# Side-chain swaps in a nanobody against a bacterial plasmid stabilization protein

The target, a bacterial plasmid stabilization protein, has the sequence: MPKLIPSKKFLEDIEKVRSNVVLRKNIAKTLNQLETNPLHPGLHLERIVNDPTAWSVRIDRRYRLSFDPCKLLPAGNPDWSDTIFLLRVLDHDDLYKNPR

The starting binder is a nanobody (VHH) with the sequence: QVQLVESGGGVVQPGRSLRLSCAASGFGSLSFVTGWYRQAPGKQRELVASIDILEDTTNYADSVKGRFTISRDNSKNTMYLQMNSLKPEDTAVYYCATTINVRSSEPSYWGQGTQVTVSS

Co-folded model of the target and the binder:
């Protein structure tokens, strides 16, 4: 199971949406899924092409979560047995402009 | 990996106040669930206070409710424990701790501890 370490910006993003109870519940659900089954198709795992190493998963219709895998397998996929550095929680358009 | 450093401990008289700080440095930050623990001589380590930022909840040990306040400042990557109305029974080494995983109930990283001594 991956070790999920949040960045400072990730925590600030959470704080900005503190009053949105539905989003906070969806963030918690997404983090739990990423931890227990990172290959679940509902995550919609994608590489972020304008960032050297970042990936995204879907929180809900509007919001995305970006992360940076600390280790890659030879094929270029994240090594889910290692640390995952959580980067941002932003709406879709903002995330792909500012994935870190 | 994250490194946790406590500060603010000391020797004080009963009824006085202390504020403990826990600064996170290195790779990462304070995680989703953070807390203060304490261990008195000859006793088991016990939870004093915790924050869960995903659930937006705080918890306190019964022995400190109303006297201690936990808080965090994510912009400074720092957690605090305000300890008011200190009693000799609060004498212990205080540790900050954080979890990494959302599902974990056990802390993953621990500070080195700071001594708090309350004596007349």
């Amino acid at each position: 199971m991956p070790k999920l370490i949040p960045s400072k910006k990730f925590l600030e993003d959470i704080e900005k949406v503190r009053s949105n109870v539905v989003l906070r519940k969806n963030i918690a659900k997404t983090l739990n899924q990423l931890e227990t089954n990172p290959l679940h198709p509902g995550l919609h795992l994608e590489r972020i092409v304008n960032d050297p190493t970042a990936w995204s998963v879907r929180i809900d219709r509007r919001y995305r979560l970006s992360f940076d895998p600390c280790k890659l397998l030879p094929a270029g996929n994240p090594d889910w047995s290692d640390t995952i550095f959580l980067l941002r929680v932003l709406d879709h358009d903002d995330l792909y402009k500012n994935p870190r | 990996q994250v490194q946790l450093v406590e500060s603010g401990g000391g020797v004080v008289q009963p009824g006085r106040s202390l504020r403990l700080s826990c600064a996170a440095s290195g790779f990462g930050s304070l995680s989703f669930v953070t807390g203060w623990y304490r261990q008195a001589p000859g006793k088991q380590r016990e939870l004093v206070a915790s924050i869960d930022i995903l659930e937006d909840t705080t918890n306190y040990a019964d022995s400190v409710k109303g006297r201690f306040t936990i808080s965090r400042d994510n912009s400074k990557n720092t957690m605090y424990l305000q300890m008011n109305s200190l009693k000799p029974e609060d004498t212990a080494v205080y540790y900050c701790a954080t979890t990494i995983n959302v599902r974990s109930s056990e802390p993953s990283y621990w500070g080195q501890g700071t001594q708090v001594t309350v004596s007349s």

Residues are numbered sequentially along each chain, not by an antibody scheme. The site combines the target's strand residues Lys3 to Pro6, Phe85 and Leu86 with helical residues including Phe10, Leu11, Leu31 and Glu35. The binder's CDR1 lies around target Ile5 and Pro6, CDR2 reaches Arg18, Arg24 and Leu31, and CDR3 spans the surface from Lys3 to Glu35.

All structures and changes in binding described here are computed, and none is measured. Each mutant is compared with the reference, the best design so far.

## 1. Phe27→Ile

The CDR1 swap Phe27→Ile is predicted to leave binding about the same, and the starting design remains the reference. The phenyl ring rests against target Ile5, Cys70 and Phe85, whereas isoleucine finds no lasting partner. These ring contacts appear dispensable.

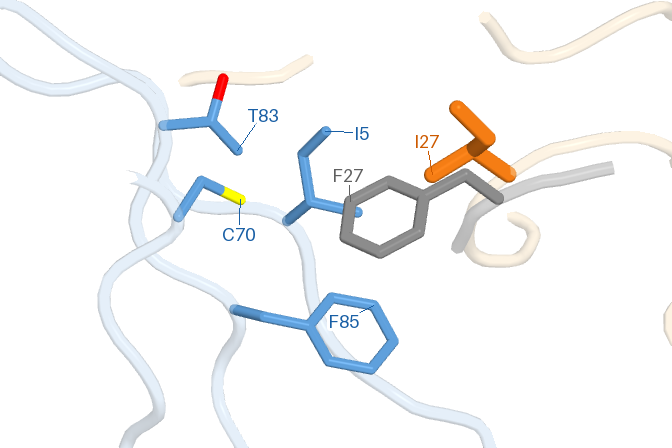
Phe27→Ile, with the old side chain in gray, the new one in orange, and target Ile5, Cys70, Thr83 and Phe85 in blue. These views use one predicted model apiece and draw its polar contacts as dashes; some don't hold up in repeat predictions, and the text doesn't count them.

## 2. Ser31→Ile

Ser31→Ile, in CDR1, is expected to reduce affinity sharply and is discarded. Serine only grazes target Leu4 and Pro6, and the mutant cannot be placed reliably on the target. There may be too little room beside the strand for a bulky, branched side chain.

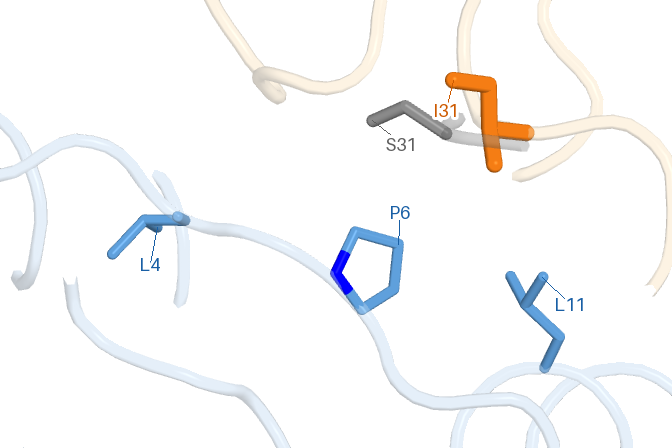
Ser31→Ile beside target Leu4, Pro6 and Leu11.

## 3. Ile100→Leu

The CDR3 mutant Ile100→Leu ranks level with the reference and is not kept. Isoleucine touches target Lys3 and Leu4, while leucine touches Lys3 and Ile5. The two equally sized aliphatic groups seem to trade one part of the strand for another.

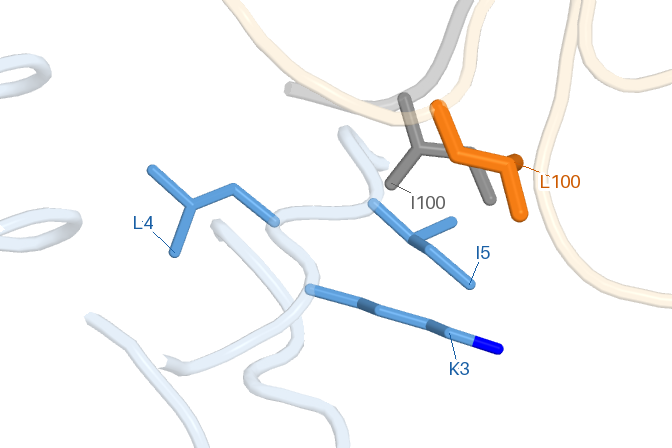
Ile100→Leu with target Lys3, Leu4 and Ile5.

## 4. Ser29→Gly

With Ser29→Gly in CDR1, predicted affinity is essentially unchanged, so the reference stands. Glycine gives up serine's hydrogen bond to the backbone of target Pro6, and binder Asn101 loses its bonds to target Leu4 and Glu35. These bonds may bring little net benefit, since polar groups can also bond to water.

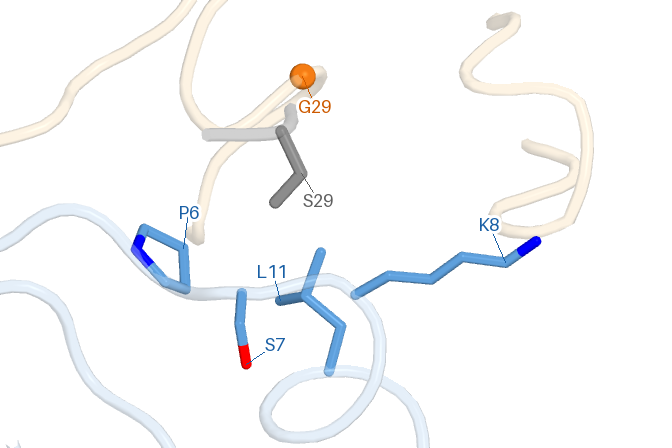
Ser29→Gly near target Pro6, Ser7, Lys8 and Leu11.

## 5. Leu54→Gln

The CDR2 mutant Leu54→Gln is predicted to bind far more weakly, and leucine stays. Leucine lies against target Leu31 while its backbone hydrogen-bonds to target Arg24. The mutant has no dependable binding geometry, plausibly because a polar amide is costly to bury against a hydrophobic surface.

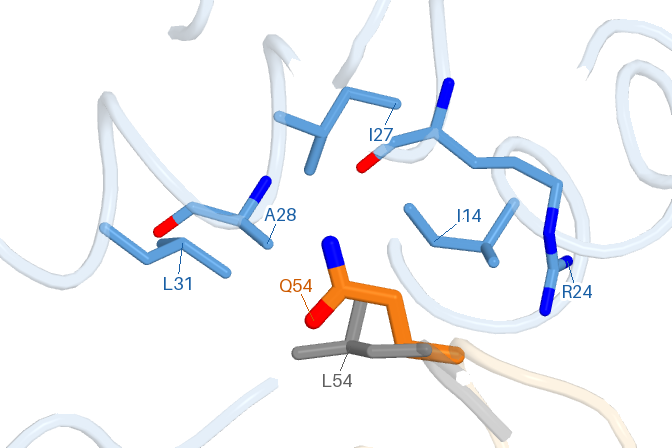
Leu54→Gln, laid onto the earlier design's pose, with target Ile14, Arg24, Ile27, Ala28 and Leu31.

## 6. Asp56→Arg

Asp56→Arg, in CDR2, is expected to give a weaker binder and is set aside. Aspartate forms a salt bridge with target Arg18. Arginine still touches that residue and hydrogen-bonds to its backbone, but brings positive charge close to both Arg18 and Arg24 of the target. Exchanging attraction for repulsion probably outweighs the new bond.

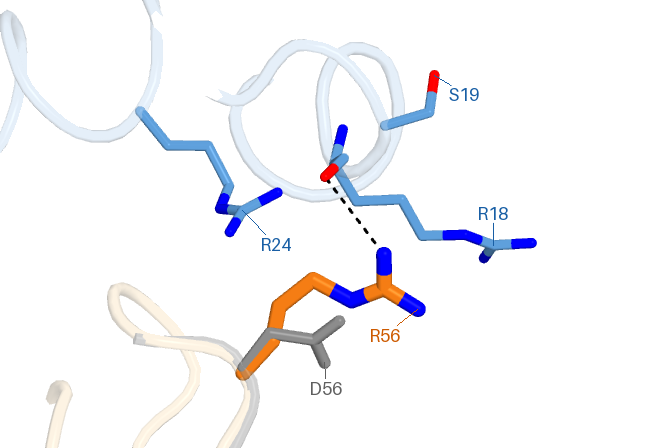
Asp56→Arg with target Arg18, Ser19 and Arg24.

## 7. Asn101→Ser

Asn101→Ser, in CDR3, is expected to enhance affinity, and this mutant becomes the reference. Serine keeps asparagine's hydrogen bond to target Glu35, though not its packing there or its bond to the Leu4 backbone. Elsewhere, binder Asn74 gains a hydrogen bond to target Glu15, and binder Val102 meets target Asn32. The local contacts do not explain the gain, which may reflect how the nanobody settles as a whole.

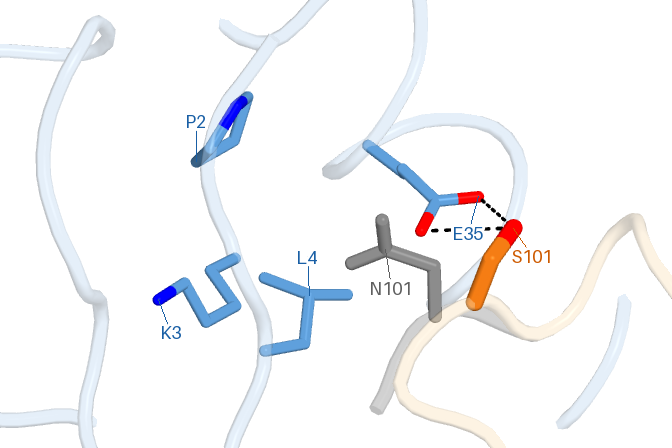
Asn101→Ser among target Pro2, Lys3, Leu4 and Glu35.

## 8. Gly28→Val

The CDR1 mutant Gly28→Val ranks about the same as the reference and is not carried forward. Glycine is marginally in touch with target Ile5, Pro6 and Phe85, and valine makes no persistent contact. Binder Phe27 loses its contacts with target Ile5 and Cys70, again at no evident cost.

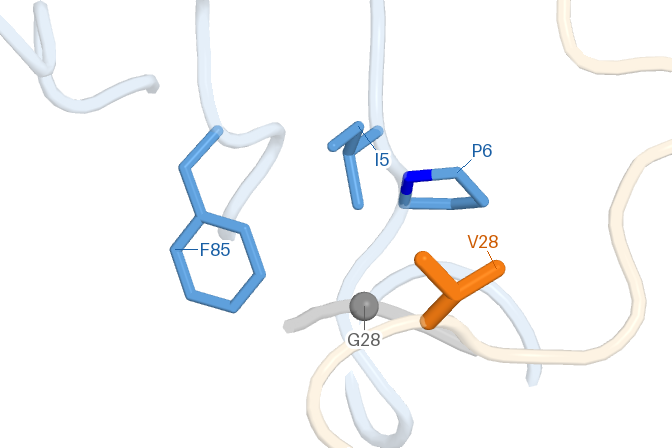
Gly28→Val near target Ile5, Pro6 and Phe85.

## 9. Phe32→Asp

With Phe32→Asp in CDR1, the nanobody is predicted to bind far worse, so phenylalanine is retained. The ring sits among target Pro6, Phe10, Leu31 and Leu86, a hydrophobic cluster where strands and helices meet. No trustworthy complex emerges for aspartate, which would both remove this packing and put a charge in nonpolar surroundings.

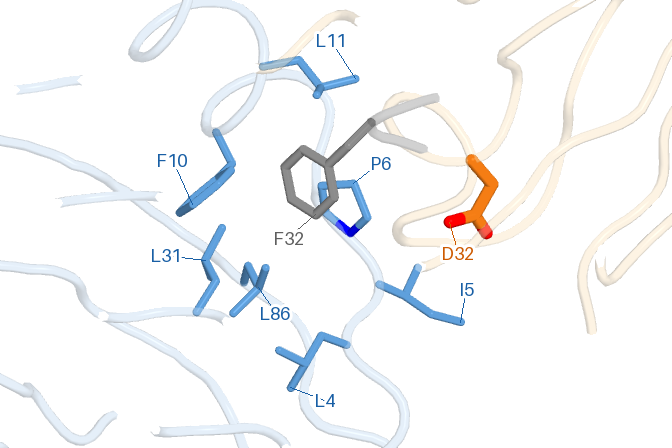
Phe32→Asp, laid onto the earlier design's pose, with target residues including Pro6, Phe10, Leu31 and Leu86.

## 10. Ser101→Arg

Ser101→Arg, in CDR3, makes no appreciable difference to predicted binding, and serine stays. Arginine replaces the hydrogen bond to target Glu35 with packing against Met1 and Glu35 and a bond to the Pro2 backbone, but forms no salt bridge. Since so long a residue is tolerated, small size alone is unlikely to explain serine's advantage over asparagine.

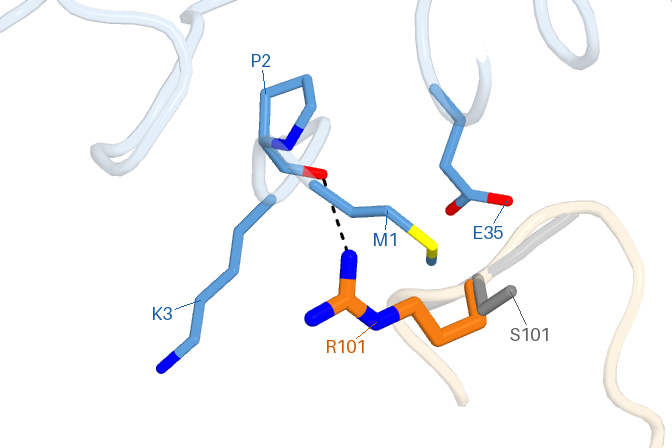
Ser101→Arg with target Met1, Pro2, Lys3 and Glu35.

## 11. Arg103→Pro

The CDR3 swap Arg103→Pro is expected to reduce affinity and is dropped. Arginine lies along target Met1, Asn32 and Thr36. Proline reaches only Asn32, and binder Val102 loses its own contact with that residue. Shorter reach and a constrained backbone could both contribute.

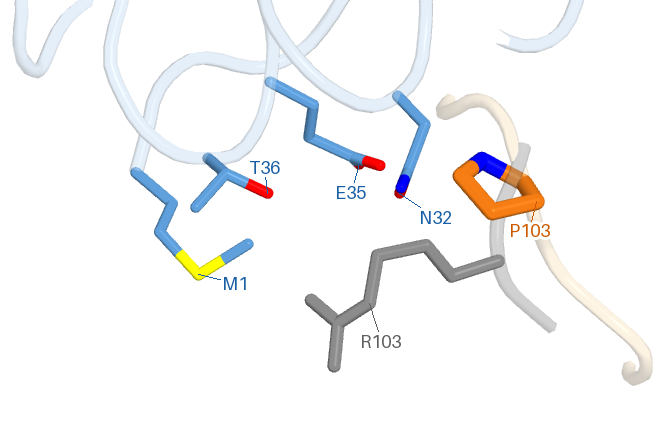
Arg103→Pro beside target Met1, Asn32, Glu35 and Thr36.

## 12. Ile100→Phe

The CDR3 mutant Ile100→Phe is predicted to bind more tightly and takes over as the reference. In the preceding reference, isoleucine touches only target Lys3. Phenylalanine extends along Lys3, Leu4, Ile5 and Pro6, and its main chain hydrogen-bonds to that of Leu4. As leucine brought no gain earlier, the broad, flat ring probably matters more than hydrophobicity alone.

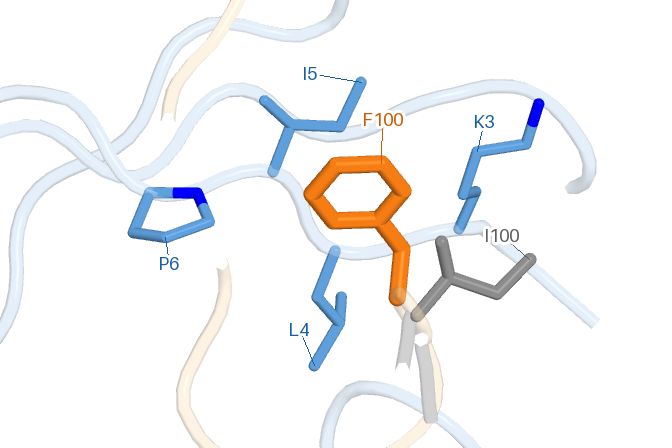
Ile100→Phe with target Lys3, Leu4, Ile5 and Pro6.

## 13. Ile53→Tyr

Ile53→Tyr, in CDR2, ranks far worse and is rejected. Isoleucine only brushes target Leu11, Ile14 and Arg24, whereas tyrosine presses against Leu11 and hydrogen-bonds to Glu15. However, binder Asp56 loses its packing against target Arg18, and binder Phe100 its packing against target Leu4 and Pro6. The larger residue seems to win local contacts by disturbing the fit elsewhere.

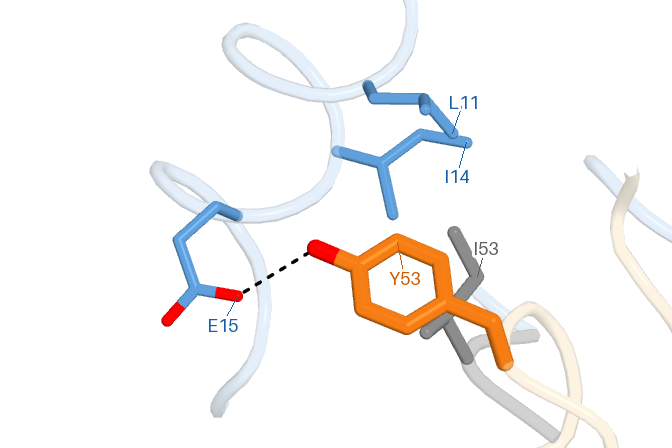
Ile53→Tyr near target Leu11, Ile14 and Glu15.

## 14. Phe32→Met

The CDR1 mutant Phe32→Met is expected to be a weaker binder, leaving the reference in place. Here phenylalanine contacts target Pro6, Phe10, Leu11, Leu31 and Leu86, of which methionine keeps only Pro6. The penalty is milder than with aspartate, suggesting that nonpolar character helps but that filling the cluster takes the shape of the ring.

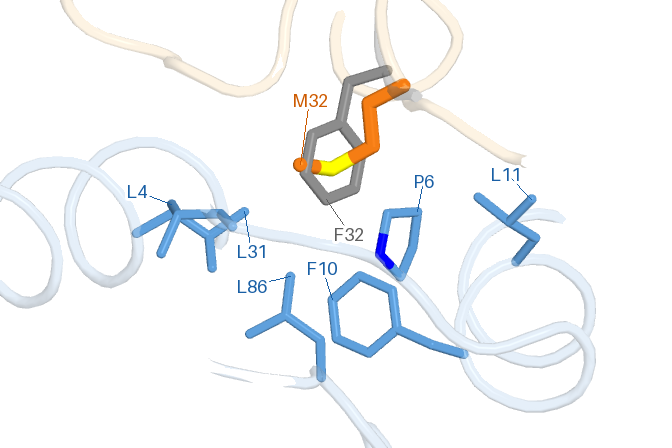
Phe32→Met among target Leu4, Pro6, Phe10, Leu11, Leu31 and Leu86.

## 15. Ser31→Gly

With Ser31→Gly in CDR1, the nanobody is predicted to bind better and becomes the reference. Serine skims target Leu4 and Pro6, and glycine only Pro6. Binder Ser29 now packs against target Pro6, although binder Phe32 loses touch with target Leu11. Given the large penalty for isoleucine here, removing the side chain plausibly lets the loop sit closer to the strand.

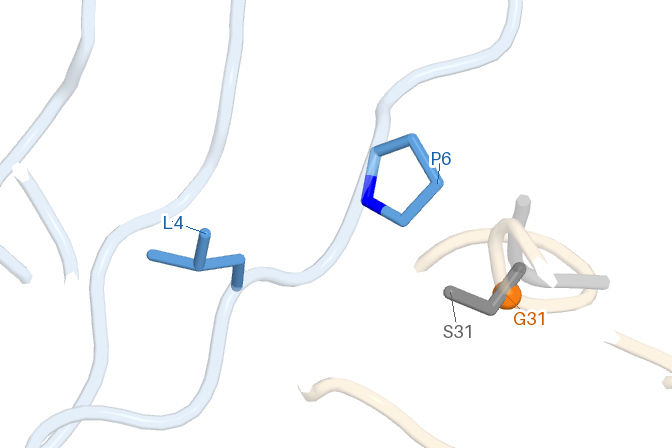
Ser31→Gly beside target Leu4 and Pro6.

## 16. Leu30→Arg

Leu30→Arg, in CDR1, is expected to reduce affinity greatly and is not adopted. Leucine makes only glancing contact with target Pro6 and Leu11. Arginine settles against Leu11, but binder Ser29 loses its packing and hydrogen bonds with target Pro6. Because Ser29→Gly was tolerated earlier, the cause may be a displaced loop more than the loss of serine's side-chain bond.

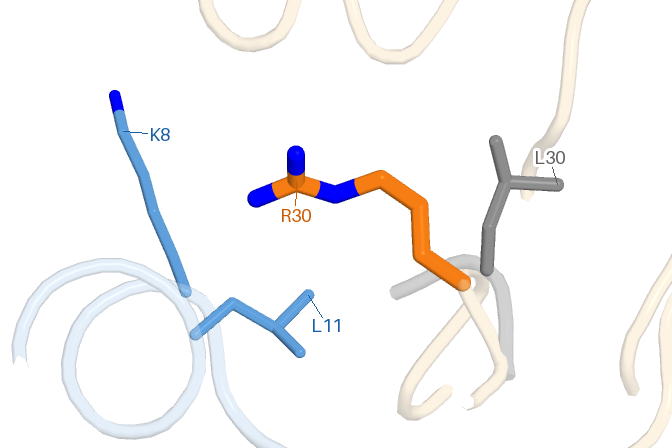
Leu30→Arg with target Lys8 and Leu11.

## 17. Glu106→Arg

The CDR3 mutant Glu106→Arg is predicted to bind about as well as the reference, which is retained. Neither side chain engages the target consistently, which probably explains why reversing the charge matters so little.

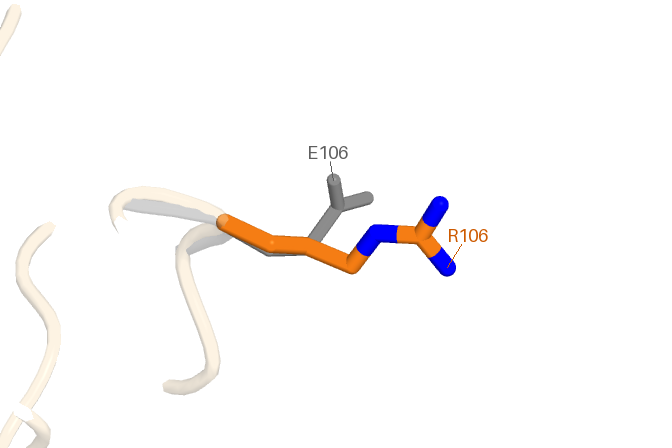
Glu106→Arg, with no target residue close enough to be drawn.

## The final design and what the target favors

The best design overall carries Ser31→Gly + Ile100→Phe + Asn101→Ser. It is predicted to bind far better than the starting nanobody, and its interface is modelled with confidence.

Its sequence is: QVQLVESGGGVVQPGRSLRLSCAASGFGSLGFVTGWYRQAPGKQRELVASIDILEDTTNYADSVKGRFTISRDNSKNTMYLQMNSLKPEDTAVYYCATTFSVRSSEPSYWGQGTQVTVSS

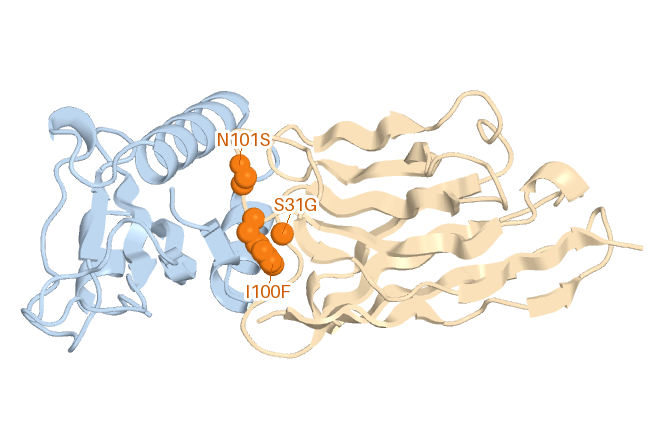
The whole final complex, with the target in pale blue, the binder in pale orange and the side chains that differ from the start as orange spheres.

The predictions favor an interface built on hydrophobic binder residues: an aromatic ring at 32 in the cluster of target Pro6, Phe10, Leu31 and Leu86, another at 100 along the target strand from Lys3 to Pro6, and leucine at 54 against target Leu31. Around these, they favor an acidic residue at binder position 56 facing target Arg18, serine or arginine at 101 beside target Glu35, and arginine over proline at 103.

Binder positions with little direct contact also matter, apparently by letting the loops seat properly. Glycine is preferred at 31, with leucine retained at 30 and isoleucine at 53. Positions 27, 28, 29 and 106 each tolerate the one swap tried.

The predictions argue against polar or charged side chains at binder positions 32 and 54, positive charge at 56, and added bulk at 30, 31 and 53. On this target, a new local contact seems not to be worth a poorer fit along the N-terminal strand.